# Reading an antibody interface on a CdvA-like coiled coil

The target is a CdvA-like coiled-coil domain-containing protein from Candidatus Bathyarchaeota, possibly just one domain of it. The binding site is a helical surface that mixes charged and hydrophobic side chains.

Target: MSENKDVYGKAKKQMRLSERIVAALPGFRGYKEKELRRESDRLIRNNLYQRISQARNDLKTVFQKLSDRRSFEVLTDMDRLVARFDRVSEKVNHASYGYAGFFDVVKIEEEALDRMIDFDNQLIAGVDKLADEVSAFKSEAMKQKFDKAKERVQSLSDALEDFEEAFDKRQEVILGVN

Starting antibody Fv: VH: EVQLVESGGGLVQPGGSLRLSCAASEFSIFFYGMSWVRQAPGKGLEWVSVIFLNDTTFYADSVKGRFTISRDNSKNTLYLQMNSLRAEDTGVYYCARGYGARIDYWGQGTLVTVSS VL: DIQMTQSPSSLSASVGDRVTITCQASQDVGNRLNWYQQKPGKAPKLLIFDASSLQTGVPSRFSASGSGTDFTFTISSLQPEDIATYYCHQEKYAPMTFGQGTRLEIK

Folding the sequences together gives this model.
Amino acid sequence: MSENKDVYGKAKKQMRLSERIVAALPGFRGYKEKELRRESDRLIRNNLYQRISQARNDLKTVFQKLSDRRSFEVLTDMDRLVARFDRVSEKVNHASYGYAGFFDVVKIEEEALDRMIDFDNQLIAGVDKLADEVSAFKSEAMKQKFDKAKERVQSLSDALEDFEEAFDKRQEVILGVN
Amino acid sequence: EVQLVESGGGLVQPGGSLRLSCAASEFSIFFYGMSWVRQAPGKGLEWVSVIFLNDTTFYADSVKGRFTISRDNSKNTLYLQMNSLRAEDTGVYYCARGYGARIDYWGQGTLVTVSS
Amino acid sequence: DIQMTQSPSSLSASVGDRVTITCQASQDVGNRLNWYQQKPGKAPKLLIFDASSLQTGVPSRFSASGSGTDFTFTISSLQPEDIATYYCHQEKYAPMTFGQGTRLEIK
């Protein structure tokens, strides 16, 4: 039993950072380890940005469909939501590159690496949720079905807030290196 | 720091026209809903108009058909075209940045006086 | 149009006092109610949004509560710099409407 624990601990500690990133973030599968180390923050940031931008564009289509109905309450919420998507998208696009320097210094403590992977997994999951909800909302809007519009806007607002919070925490860890 | 600077106010006769401008700095009006709010001398606040991100507009009933809100994103400027002005249109006109319909930043205002 | 009625129209209070202002909407506005402060000669400033949420940078002595038609704004311990006119504002229906204002003075 203790012998098996020691083997597990050694294997986990010897797992290269690139393998942990690829295992947690399958979209980076196929990158060479050296390139992944130097590019991982940029690659993650670009992936998040592209997906948020697509969701935003789809949401603007929904906004136009809702505008034809001239419901002030829903339009004010939608205007706020689209504005927040724009600002979060710009935040992700202009974030500092600290990840590469973080990997260049020395071997990363296993706990610090686990926290970084956990943040990046949270961000990918958050973007997946945003994309799925926007896609569903757009499908309803294209069919002129707006009975759930208020719920959709609120759910997207909550999901975007959760994503922004996770992104801000990730940036604190990268920039602060605590 | 976010700044909103209104201009174009002045004295005008009833039936006349004015065009107000609001120059924004330190943010892009393309990313925000924008409003005009007015305040008659010694009186309270009265919402005038909003333009949303997709250029959908709403107006107070008292100005519908006479006022037109618009924006020029390349100049980062909001406009209010005011036609067929009446004495009751007199007041300070504030440019306002929205987050939805909530107003989070206000300009210092420009005075419009409609008097014969 | 939704009428927003504030009470009182004006009040005087001493530094350190608890101040309460009420706002009543003629129809249900949910939580789509904001509070603004306008100091003499200045543009208004957002204090409270969504009926009870404090805007960034606003001191914690300001608070608000309510939903539907009845709303309350409170200053827990009045400060000299709180001399202003306070407005409630509903954003649920167009046209958006403000209360008539409450002028607050220091005794």
């Amino acid at each position: 039993m203790s012998e098996n624990k020691d083997v597990y601990g050694k294997a986990k500690k010897q797992m290269r950072l690139s393998e942990r990133i690829v295992a947690a973030l399958p979209g980076f599968r196929g990158y060479k380890e050296k390139e992944l180390r130097r590019e991982s923050d940029r690659l993650i940031r670009n992936n998040l940005y592209q997906r948020i931008s697509q969701a935003r564009n789809d949401l603007k289509t929904v906004f136009q469909k809702l505008s034809d109905r001239r419901s002030f309450e829903v339009l004010t919420d939608m205007d706020r939501l689209v504005a927040r998507f724009d600002r979060v998208s710009e935040k992700v696009n202009h974030a500092s590159y600290g990840y590469a320097g973080f990997f260049d210094v020395v071997k990363i403590e296993e706990e610090a690496l686990d926290r970084m992977i956990d943040f990046d997994n949270q961000l990918i999951a958050g973007v997946d949720k945003l994309a799925d909800e926007v896609s569903a909302f757009k499908s309803e809007a294209m069919k002129q079905k707006f009975d759930k519009a208020k719920e959709r806007v609120q759910s997207l607002s909550d999901a975007l807030e959760d994503f922004e919070e996770a992104f801000d925490k990730r940036q604190e860890v990268i920039l602060g290196v605590n | 720091e976010v700044q909103l600077v209104e201009s174009g106010g002045g004295l005008v006769q009833p039936g006349g026209s004015l065009r107000l401008s609001c120059a924004a700095s330190e943010f892009s009006i393309f990313f925000y809903g924008m409003s005009w709010v007015r305040q008659a001398p010694g009186k309270g606040l009265e919402w005038v108009s909003v333009i949303f991100l997709n250029d959908t507009t709403f107006y107070a009933d008292s100005v519908k058909g006479r006022f037109t809100i618009s924006r020029d994103n390349s100049k980062n400027t909001l406009y209010l075209q005011m036609n067929s002005l009446r004495a009751e249109d007199t007041g300070v006109y504030y440019c306002a940045r929205g987050y939805g319909a909530r107003i989070d930043y206000w300009g210092q205002g420009t005075l419009v006086t409609v008097s014969s | 149009d939704i009428q927003m009625t504030q009470s009182p129209s004006s009040l005087s209070a001493s530094v350190g006092d608890r101040v309460t202002i009420t706002c009543q909407a003629s129809q249900d506005v949910g939580n789509r109610l904001n509070w603004y402060q306008q100091k003499p000669g200045k543009a208004p400033k957002l204090l409270i949004f969504d009926a009870s949420s404090l805007q960034t940078g606003v001191p914690s002595r300001f608070s608000a509560s309510g939903s539907g038609t009845d709303f309350t704004f409170t200053i827990s311990s009045l400060q000299p710099e709180d001399i202003a006119t306070y407005y409630c504002h509903q954003e649920k229906y167009a046209p958006m409407t403000f209360g008539q204002g409450t002028r607050l003075e220091i005794k």

H: and L: mark the binder's heavy and light chains, and unprefixed residues are the target's. Numbering is sequential along each chain, not by an antibody scheme. Every structure and binding outcome here is computed, not measured. Each round modifies the working design, the best so far, and is compared with it.

## Round 1

H:Y99F, L:A94T and L:M96Q come first. H:Tyr99 lies along Arg80, Ala83, Arg84 and Arg87, its backbone hydrogen-bonding to Arg80. L:Ala94 and L:Met96 touch Phe72.

According to the prediction, the variant binds worse than the starting design, which stays. The new side chains keep the same neighbors, but the Arg80 hydrogen bond disappears. That loss, or polar glutamine beside Phe72, may be responsible.

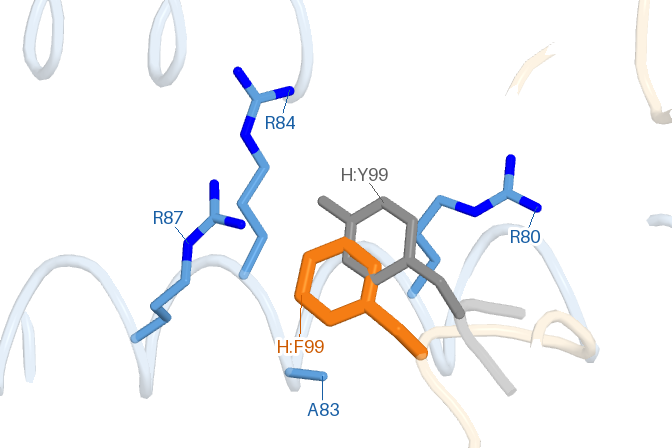
H:Y99F with Arg80, Ala83, Arg84 and Arg87, showing the old side chain in gray, the new in orange and the target's residues in blue. In every panel, a dashed line is a polar contact in that particular model; the text counts only contacts that most of the models share.

## Round 2

H:Y32E replaces a ring touching Arg87, while H:Y99W enlarges the ring running from Arg80 to Arg87.

After these substitutions, the binder is predicted to hold on far more loosely, and no reliable complex emerges. Glutamate may be repelled by Asp86, or tryptophan may not fit.

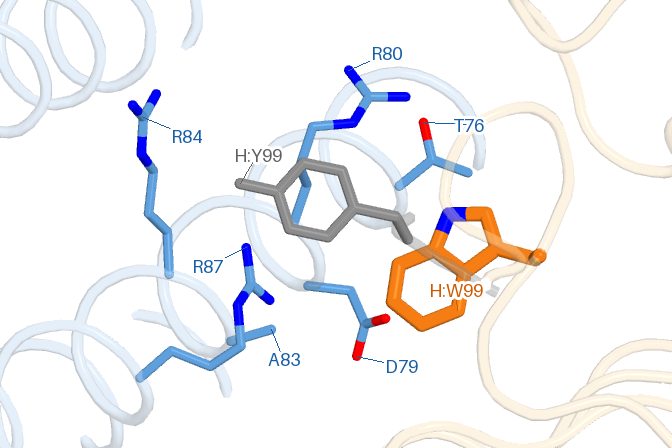
H:Y99W laid onto the earlier pose, with Thr76, Asp79, Arg80, Ala83, Arg84 and Arg87.

## Round 3

L:S53R changes a serine with no steady target contact, and L:A94G removes a methyl group touching Phe72.

The calculations indicate that the pair favors complex formation, making this the working design. L:Arg53 finds no steady partner and L:Gly94 only grazes Phe72. Elsewhere, H:Phe30 engages Lys60 and H:Phe31 reaches Val82, while hydrogen bonds to Ser67 vanish. The substituted residues' own contacts do not explain the gain.

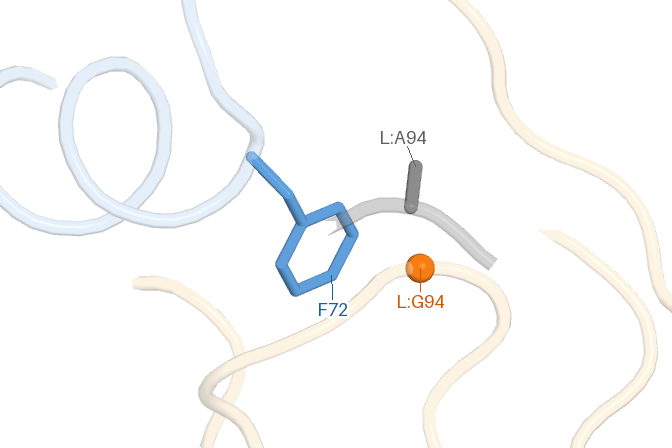
L:A94G beside Phe72.

## Round 4

This round combines H:T56N, H:G100N and L:R32K. H:Thr56 touches Leu75, H:Gly100 skims Thr76, Asp79 and Arg80, and L:Arg32 forms salt bridges with Glu73 and Asp77.

The computed verdict is a large loss, with no dependable pose. Asparagine may crowd the glycine's space, and lysine may span the acids less well than arginine's broad guanidinium.

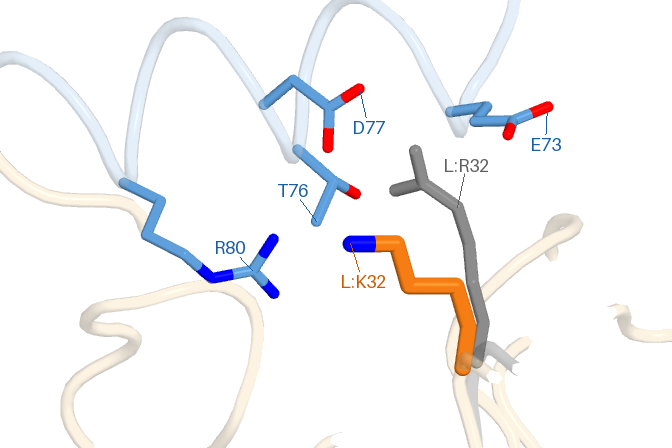
L:R32K laid onto the earlier pose, with Glu73, Thr76, Asp77 and Arg80.

## Round 5

Next come H:Y32S, H:R102Y and L:R53Q. H:Tyr32 now covers Ala83, Asp86 and Arg87 and hydrogen-bonds to Asp86. H:Arg102 rests against like-charged Arg80, and L:Arg53 has no steady partner.

The model flags a large affinity loss. H:Tyr102 still meets Arg80 and L:Gln53 stays unengaged, but H:Ser32 merely brushes Asp79, and H:Leu53 loses its backbone hydrogen bond there. Losing the H:Tyr32 ring probably outweighs any relief of charge repulsion.

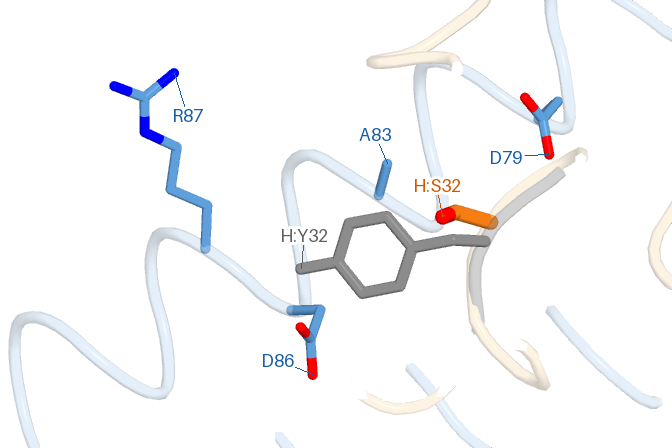
H:Y32S with Asp79, Ala83, Asp86 and Arg87.

## Round 6

H:Y32F removes the hydroxyl from the tyrosine bonded to Asp86. H:F52Y adds one to a ring lying against Phe72, Leu75 and Asp79.

The variant is predicted to bind far worse and cannot be placed confidently. These small changes may both remove a useful hydrogen bond and bury a polar group without a partner.

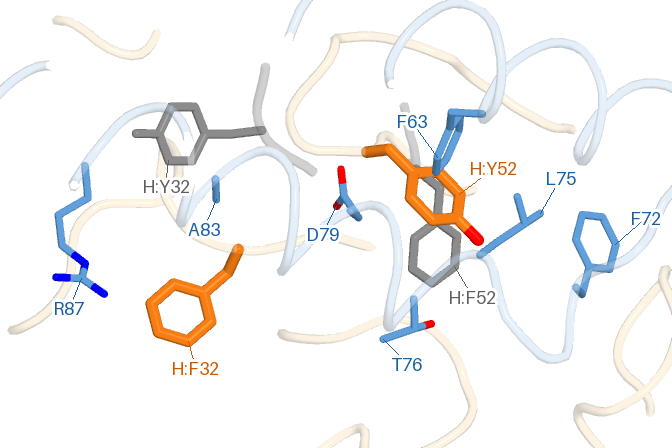
H:F52Y and H:Y32F with Phe63, Phe72, Leu75, Thr76, Asp79, Ala83 and Arg87.

## Round 7

H:Y32L replaces the ring over Ala83, Asp86 and Arg87, and L:E91S replaces the glutamate salt-bridged to Arg80.

Afterward, the modeled grip is much looser. H:Leu32 scarcely reaches Asp79, and L:Ser91 only skims Phe72 and Thr76. Leucine apparently cannot stand in for tyrosine, though the missing salt bridge could matter as much.

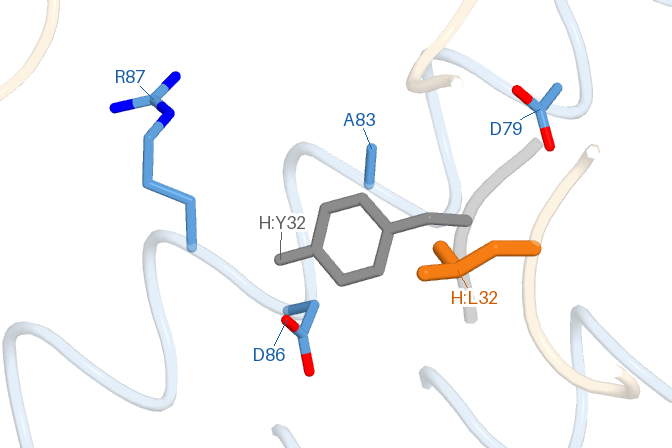
H:Y32L with Asp79, Ala83, Asp86 and Arg87.

## Round 8

H:N54T alters a residue touching Phe63, and H:F58L alters the ring against Phe72 and Leu75.

The calculations indicate that the pair strongly disfavors complex formation, leaving no trustworthy pose. Branched threonine may distort the loop, or leucine may cover the hydrophobic patch too thinly.

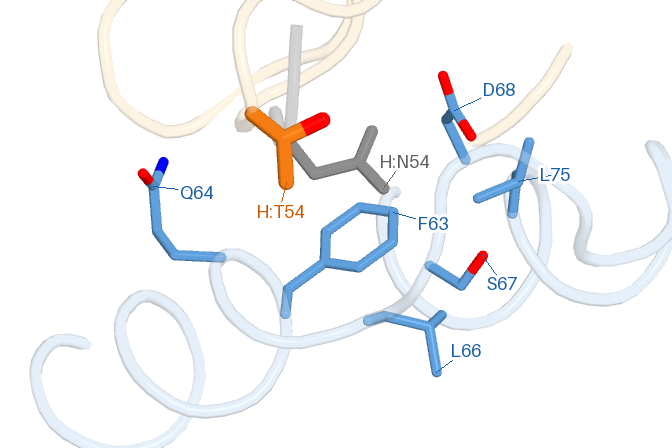
H:N54T laid onto the earlier pose, with Phe63, Gln64, Leu66, Ser67, Asp68 and Leu75.

## Round 9

H:F31Y and H:F58W both keep aromatic rings. H:Phe31 touches Arg56, Val82 and Asp86, while H:Phe58 touches Phe72 and Leu75.

The predicted verdict is a loss. H:Trp58 adds Arg70 and the Ser67 hydrogen bonds return, but H:Tyr31 keeps only Asp86 and H:Phe30 releases Lys60. Gains at one edge seem not to repay losses at the other.

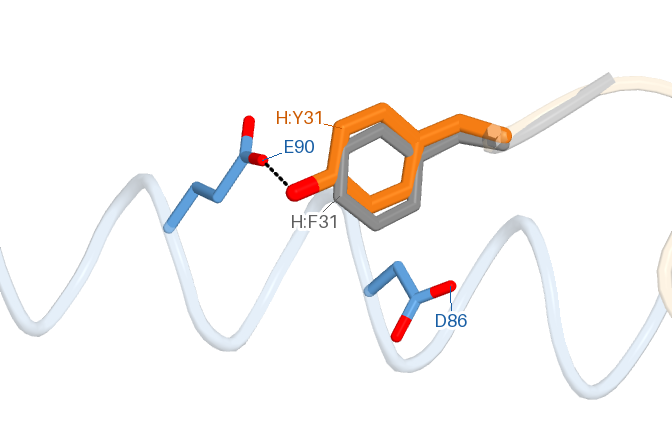
H:F31Y with Asp86 and Glu90, the old binder laid onto the new pose.

## Round 10

H:N54K, H:R102G and L:R32F change, respectively, the contact with Phe63, a contact with Arg80, and the salt bridges to Glu73 and Asp77.

The prediction flags a steep drop in affinity, without a credible complex. Phenylalanine cannot form those salt bridges, a plausible cause that this combination does not isolate.

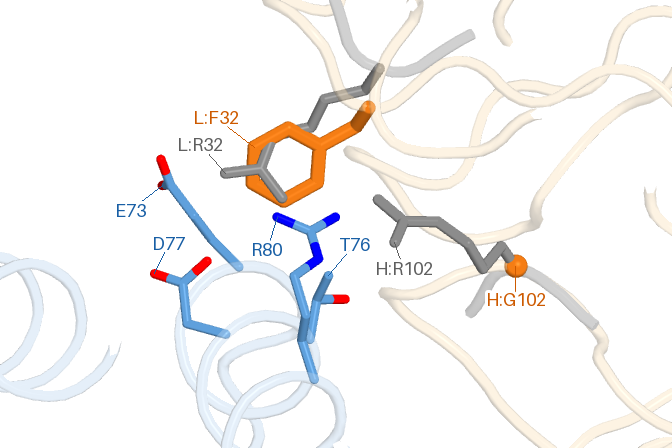
L:R32F and H:R102G with Glu73, Thr76, Asp77 and Arg80.

## Round 11

The substitutions are H:N54D, H:R97Y and L:K92S. H:Asn54 touches Phe63, H:Arg97 sits near like-charged Arg87, and L:Lys92 touches Glu73.

According to the prediction, this variant binds far worse, and its pose shifts. H:Asp54 pairs with Arg56, L:Ser92 makes backbone hydrogen bonds with Phe72 and Glu73, and H:Tyr97 has no steady contact. H:Phe30 loses Lys60 and H:Phe31 loses Arg56, so the attractive new bonds may come at the expense of the overall fit.

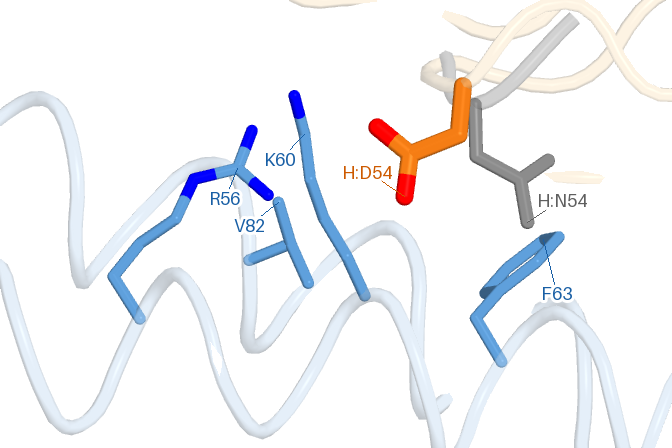
H:N54D with Arg56, Lys60, Phe63 and Val82, the old binder laid onto the new pose.

## Round 12

H:F52R replaces the ring against Phe72, Leu75 and Asp79. H:G100S adds a side chain where glycine skims Thr76, Asp79 and Arg80.

The binder is now expected to hold on far more loosely, and its placement is unresolved. Arginine probably suits this largely hydrophobic patch poorly despite Asp79, and serine may lack room.

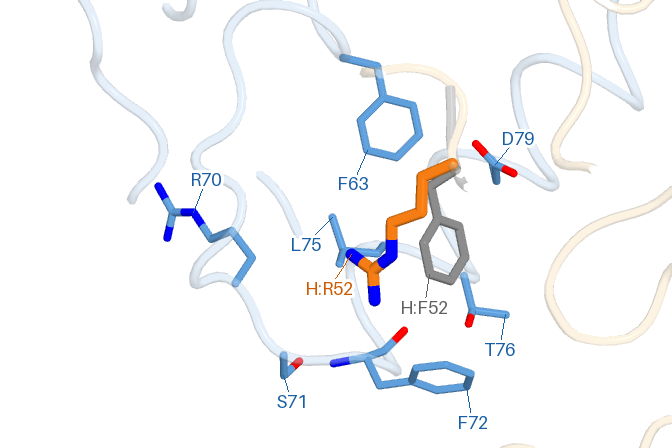
H:F52R laid onto the earlier pose, with Phe63, Arg70, Ser71, Phe72, Leu75, Thr76 and Asp79.

## Round 13

This round joins H:L53A, H:A101S and L:G94T. H:Leu53 touches Lys60, Phe63, Asp79 and Val82, its backbone bonding to Asp79. H:Ala101 rests on Phe72, which L:Gly94 only grazes.

The calculations indicate that the set favors complex formation, and it becomes the working design. H:Ala53 keeps Lys60, Phe63 and the backbone bond, while H:Phe52 and H:Asn54 gain contacts with Phe63. H:Ser101 adds hydrogen bonds to Thr76, and L:Thr94 settles against Phe72. Closer seating and new hydrogen bonds plausibly help, but credit cannot be divided: L:Thr94 also appears in the round 1 loss.

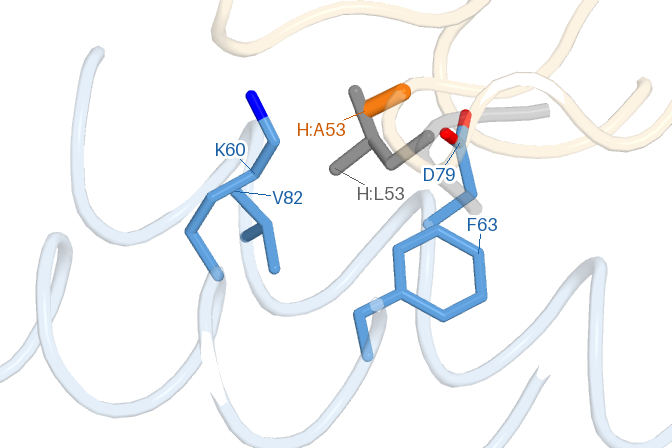
H:L53A with Lys60, Phe63, Asp79 and Val82.

## Round 14

H:G100A, H:S101G and L:T94S follow. H:Gly100 skims Thr76, Asp79 and Arg80, H:Ser101 bonds to Thr76 and touches Phe72, and L:Thr94 also touches Phe72.

The modeled verdict is a large loss. L:Ser94 keeps Phe72, but H:Ala100 and H:Gly101 make no steady contact, and H:Tyr99 loses Ala83, Arg84 and its Arg80 hydrogen bond. Moving the glycine probably reshapes this loop.

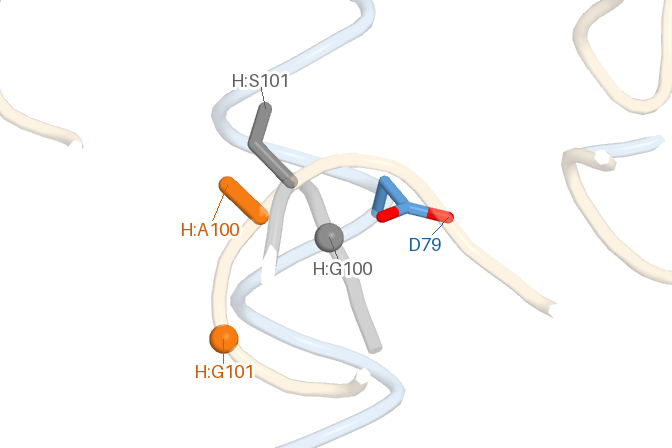
H:S101G and H:G100A with Asp79, the old binder laid onto the new pose.

## Round 15

H:Y32D and H:Y99K replace the tyrosines covering the stretch from Arg80 to Arg87, hydrogen-bonded to Asp86 and Arg84 respectively. H:R97Y removes a positive charge near Arg87.

The model flags a severe affinity loss. H:Asp32 and H:Tyr97 find no steady partners, and H:Lys99 just brushes Ala83. Charged side chains seem poor replacements for flat rings lying along this helix.

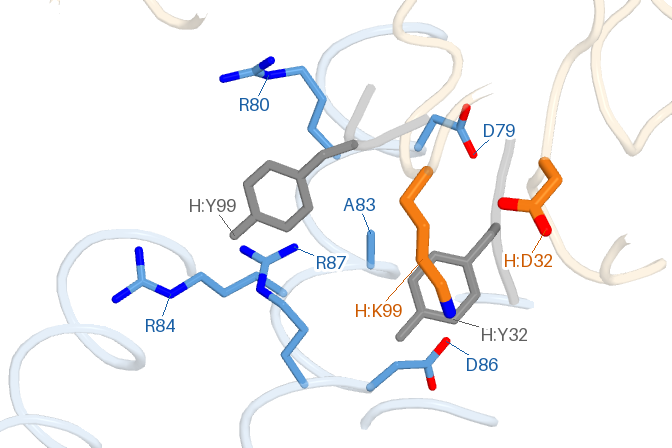
H:Y99K and H:Y32D with Asp79, Arg80, Ala83, Arg84, Asp86 and Arg87.

## Round 16

Here the substitutions are H:Y32R, H:F58Y and H:D104S. H:Tyr32 covers Ala83, Asp86 and Arg87, H:Phe58 meets Phe72 and Leu75, and H:Asp104 forms a salt bridge with Arg87.

The variant is predicted to bind worse. H:Arg32 touches Ala83 and pairs with Asp86, and H:Tyr58 keeps its neighbors. However, H:Ser104 is unengaged, and H:Tyr99 leaves Ala83, Arg84 and Arg87 for Thr76. Arginine may partly replace tyrosine, but Arg87 loses its partners.

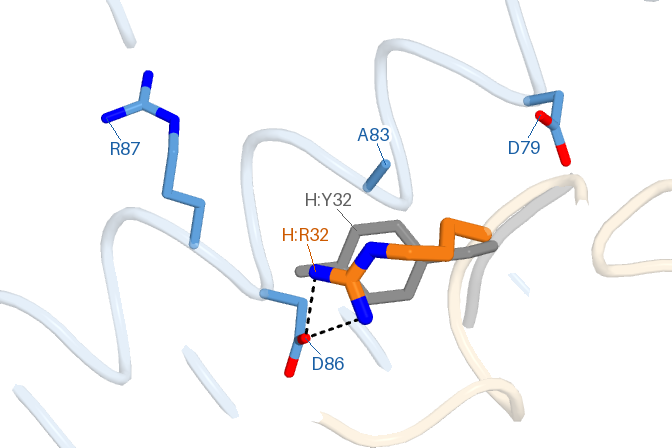
H:Y32R with Asp79, Ala83, Asp86 and Arg87.

## Round 17

H:A53F enlarges the residue beside Lys60 and Phe63, and H:S101L replaces the serine bonded to Thr76.

After both, the predicted hold is far looser, with no convincing pose. The added bulk may prevent close approach, and leucine lacks serine's hydroxyl.

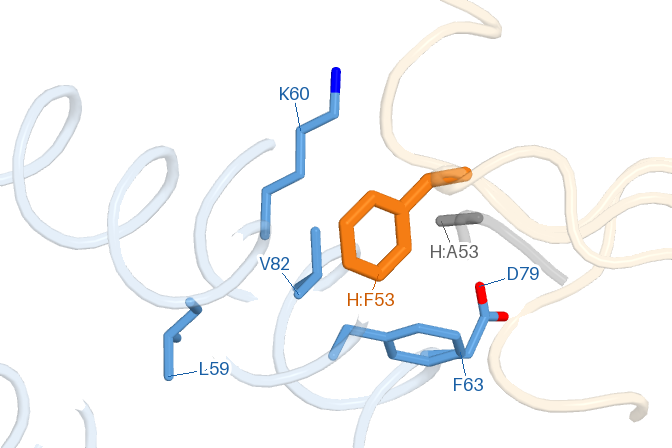
H:A53F with Leu59, Lys60, Phe63, Asp79 and Val82.

## The resulting design

The round 13 design is the best overall, with a confidently modeled interface and far better predicted binding than the start. It carries H:L53A, H:A101S, L:S53R and L:A94T, and its L:Arg53 now forms a salt bridge with Glu161.

Final Fv: VH: EVQLVESGGGLVQPGGSLRLSCAASEFSIFFYGMSWVRQAPGKGLEWVSVIFANDTTFYADSVKGRFTISRDNSKNTLYLQMNSLRAEDTGVYYCARGYGSRIDYWGQGTLVTVSS VL: DIQMTQSPSSLSASVGDRVTITCQASQDVGNRLNWYQQKPGKAPKLLIFDASRLQTGVPSRFSASGSGTDFTFTISSLQPEDIATYYCHQEKYTPMTFGQGTRLEIK

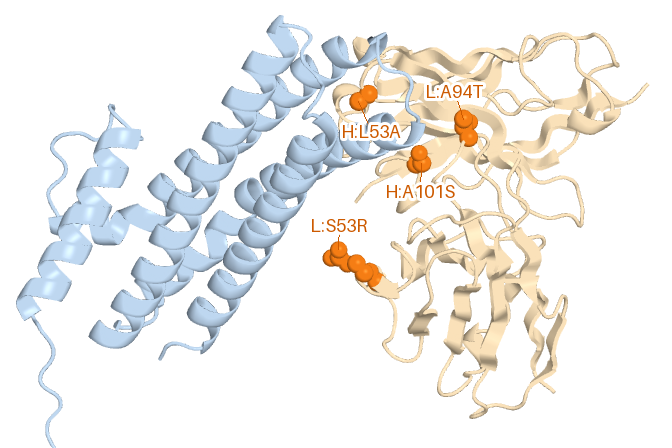
The whole final complex, with the target pale blue, the binder pale orange and side chains that differ from the start as orange spheres.

## What this target wants

No substitution is tested alone, so these preferences are inferences. The predictions favor tyrosines at H:32 and H:99 along the helix from Arg80 to Arg87, phenylalanines at H:52 and H:58 against Phe72 and Leu75, and H:Phe31 by Val82.

Between the rings, they favor small residues: H:Ala53 near Phe63, H:Gly100, H:Ser101 bonding to Thr76, and L:Thr94 against Phe72. They also favor keeping H:Asn54 at Phe63 and the charge pairs L:Arg32 with Glu73 and Asp77, L:Glu91 with Arg80, and H:Asp104 with Arg87.

They argue against replacing the central rings, adding a side chain at H:100, putting aromatic bulk at H:53 or leucine at H:101, and gaining a salt bridge at the cost of the surrounding fit.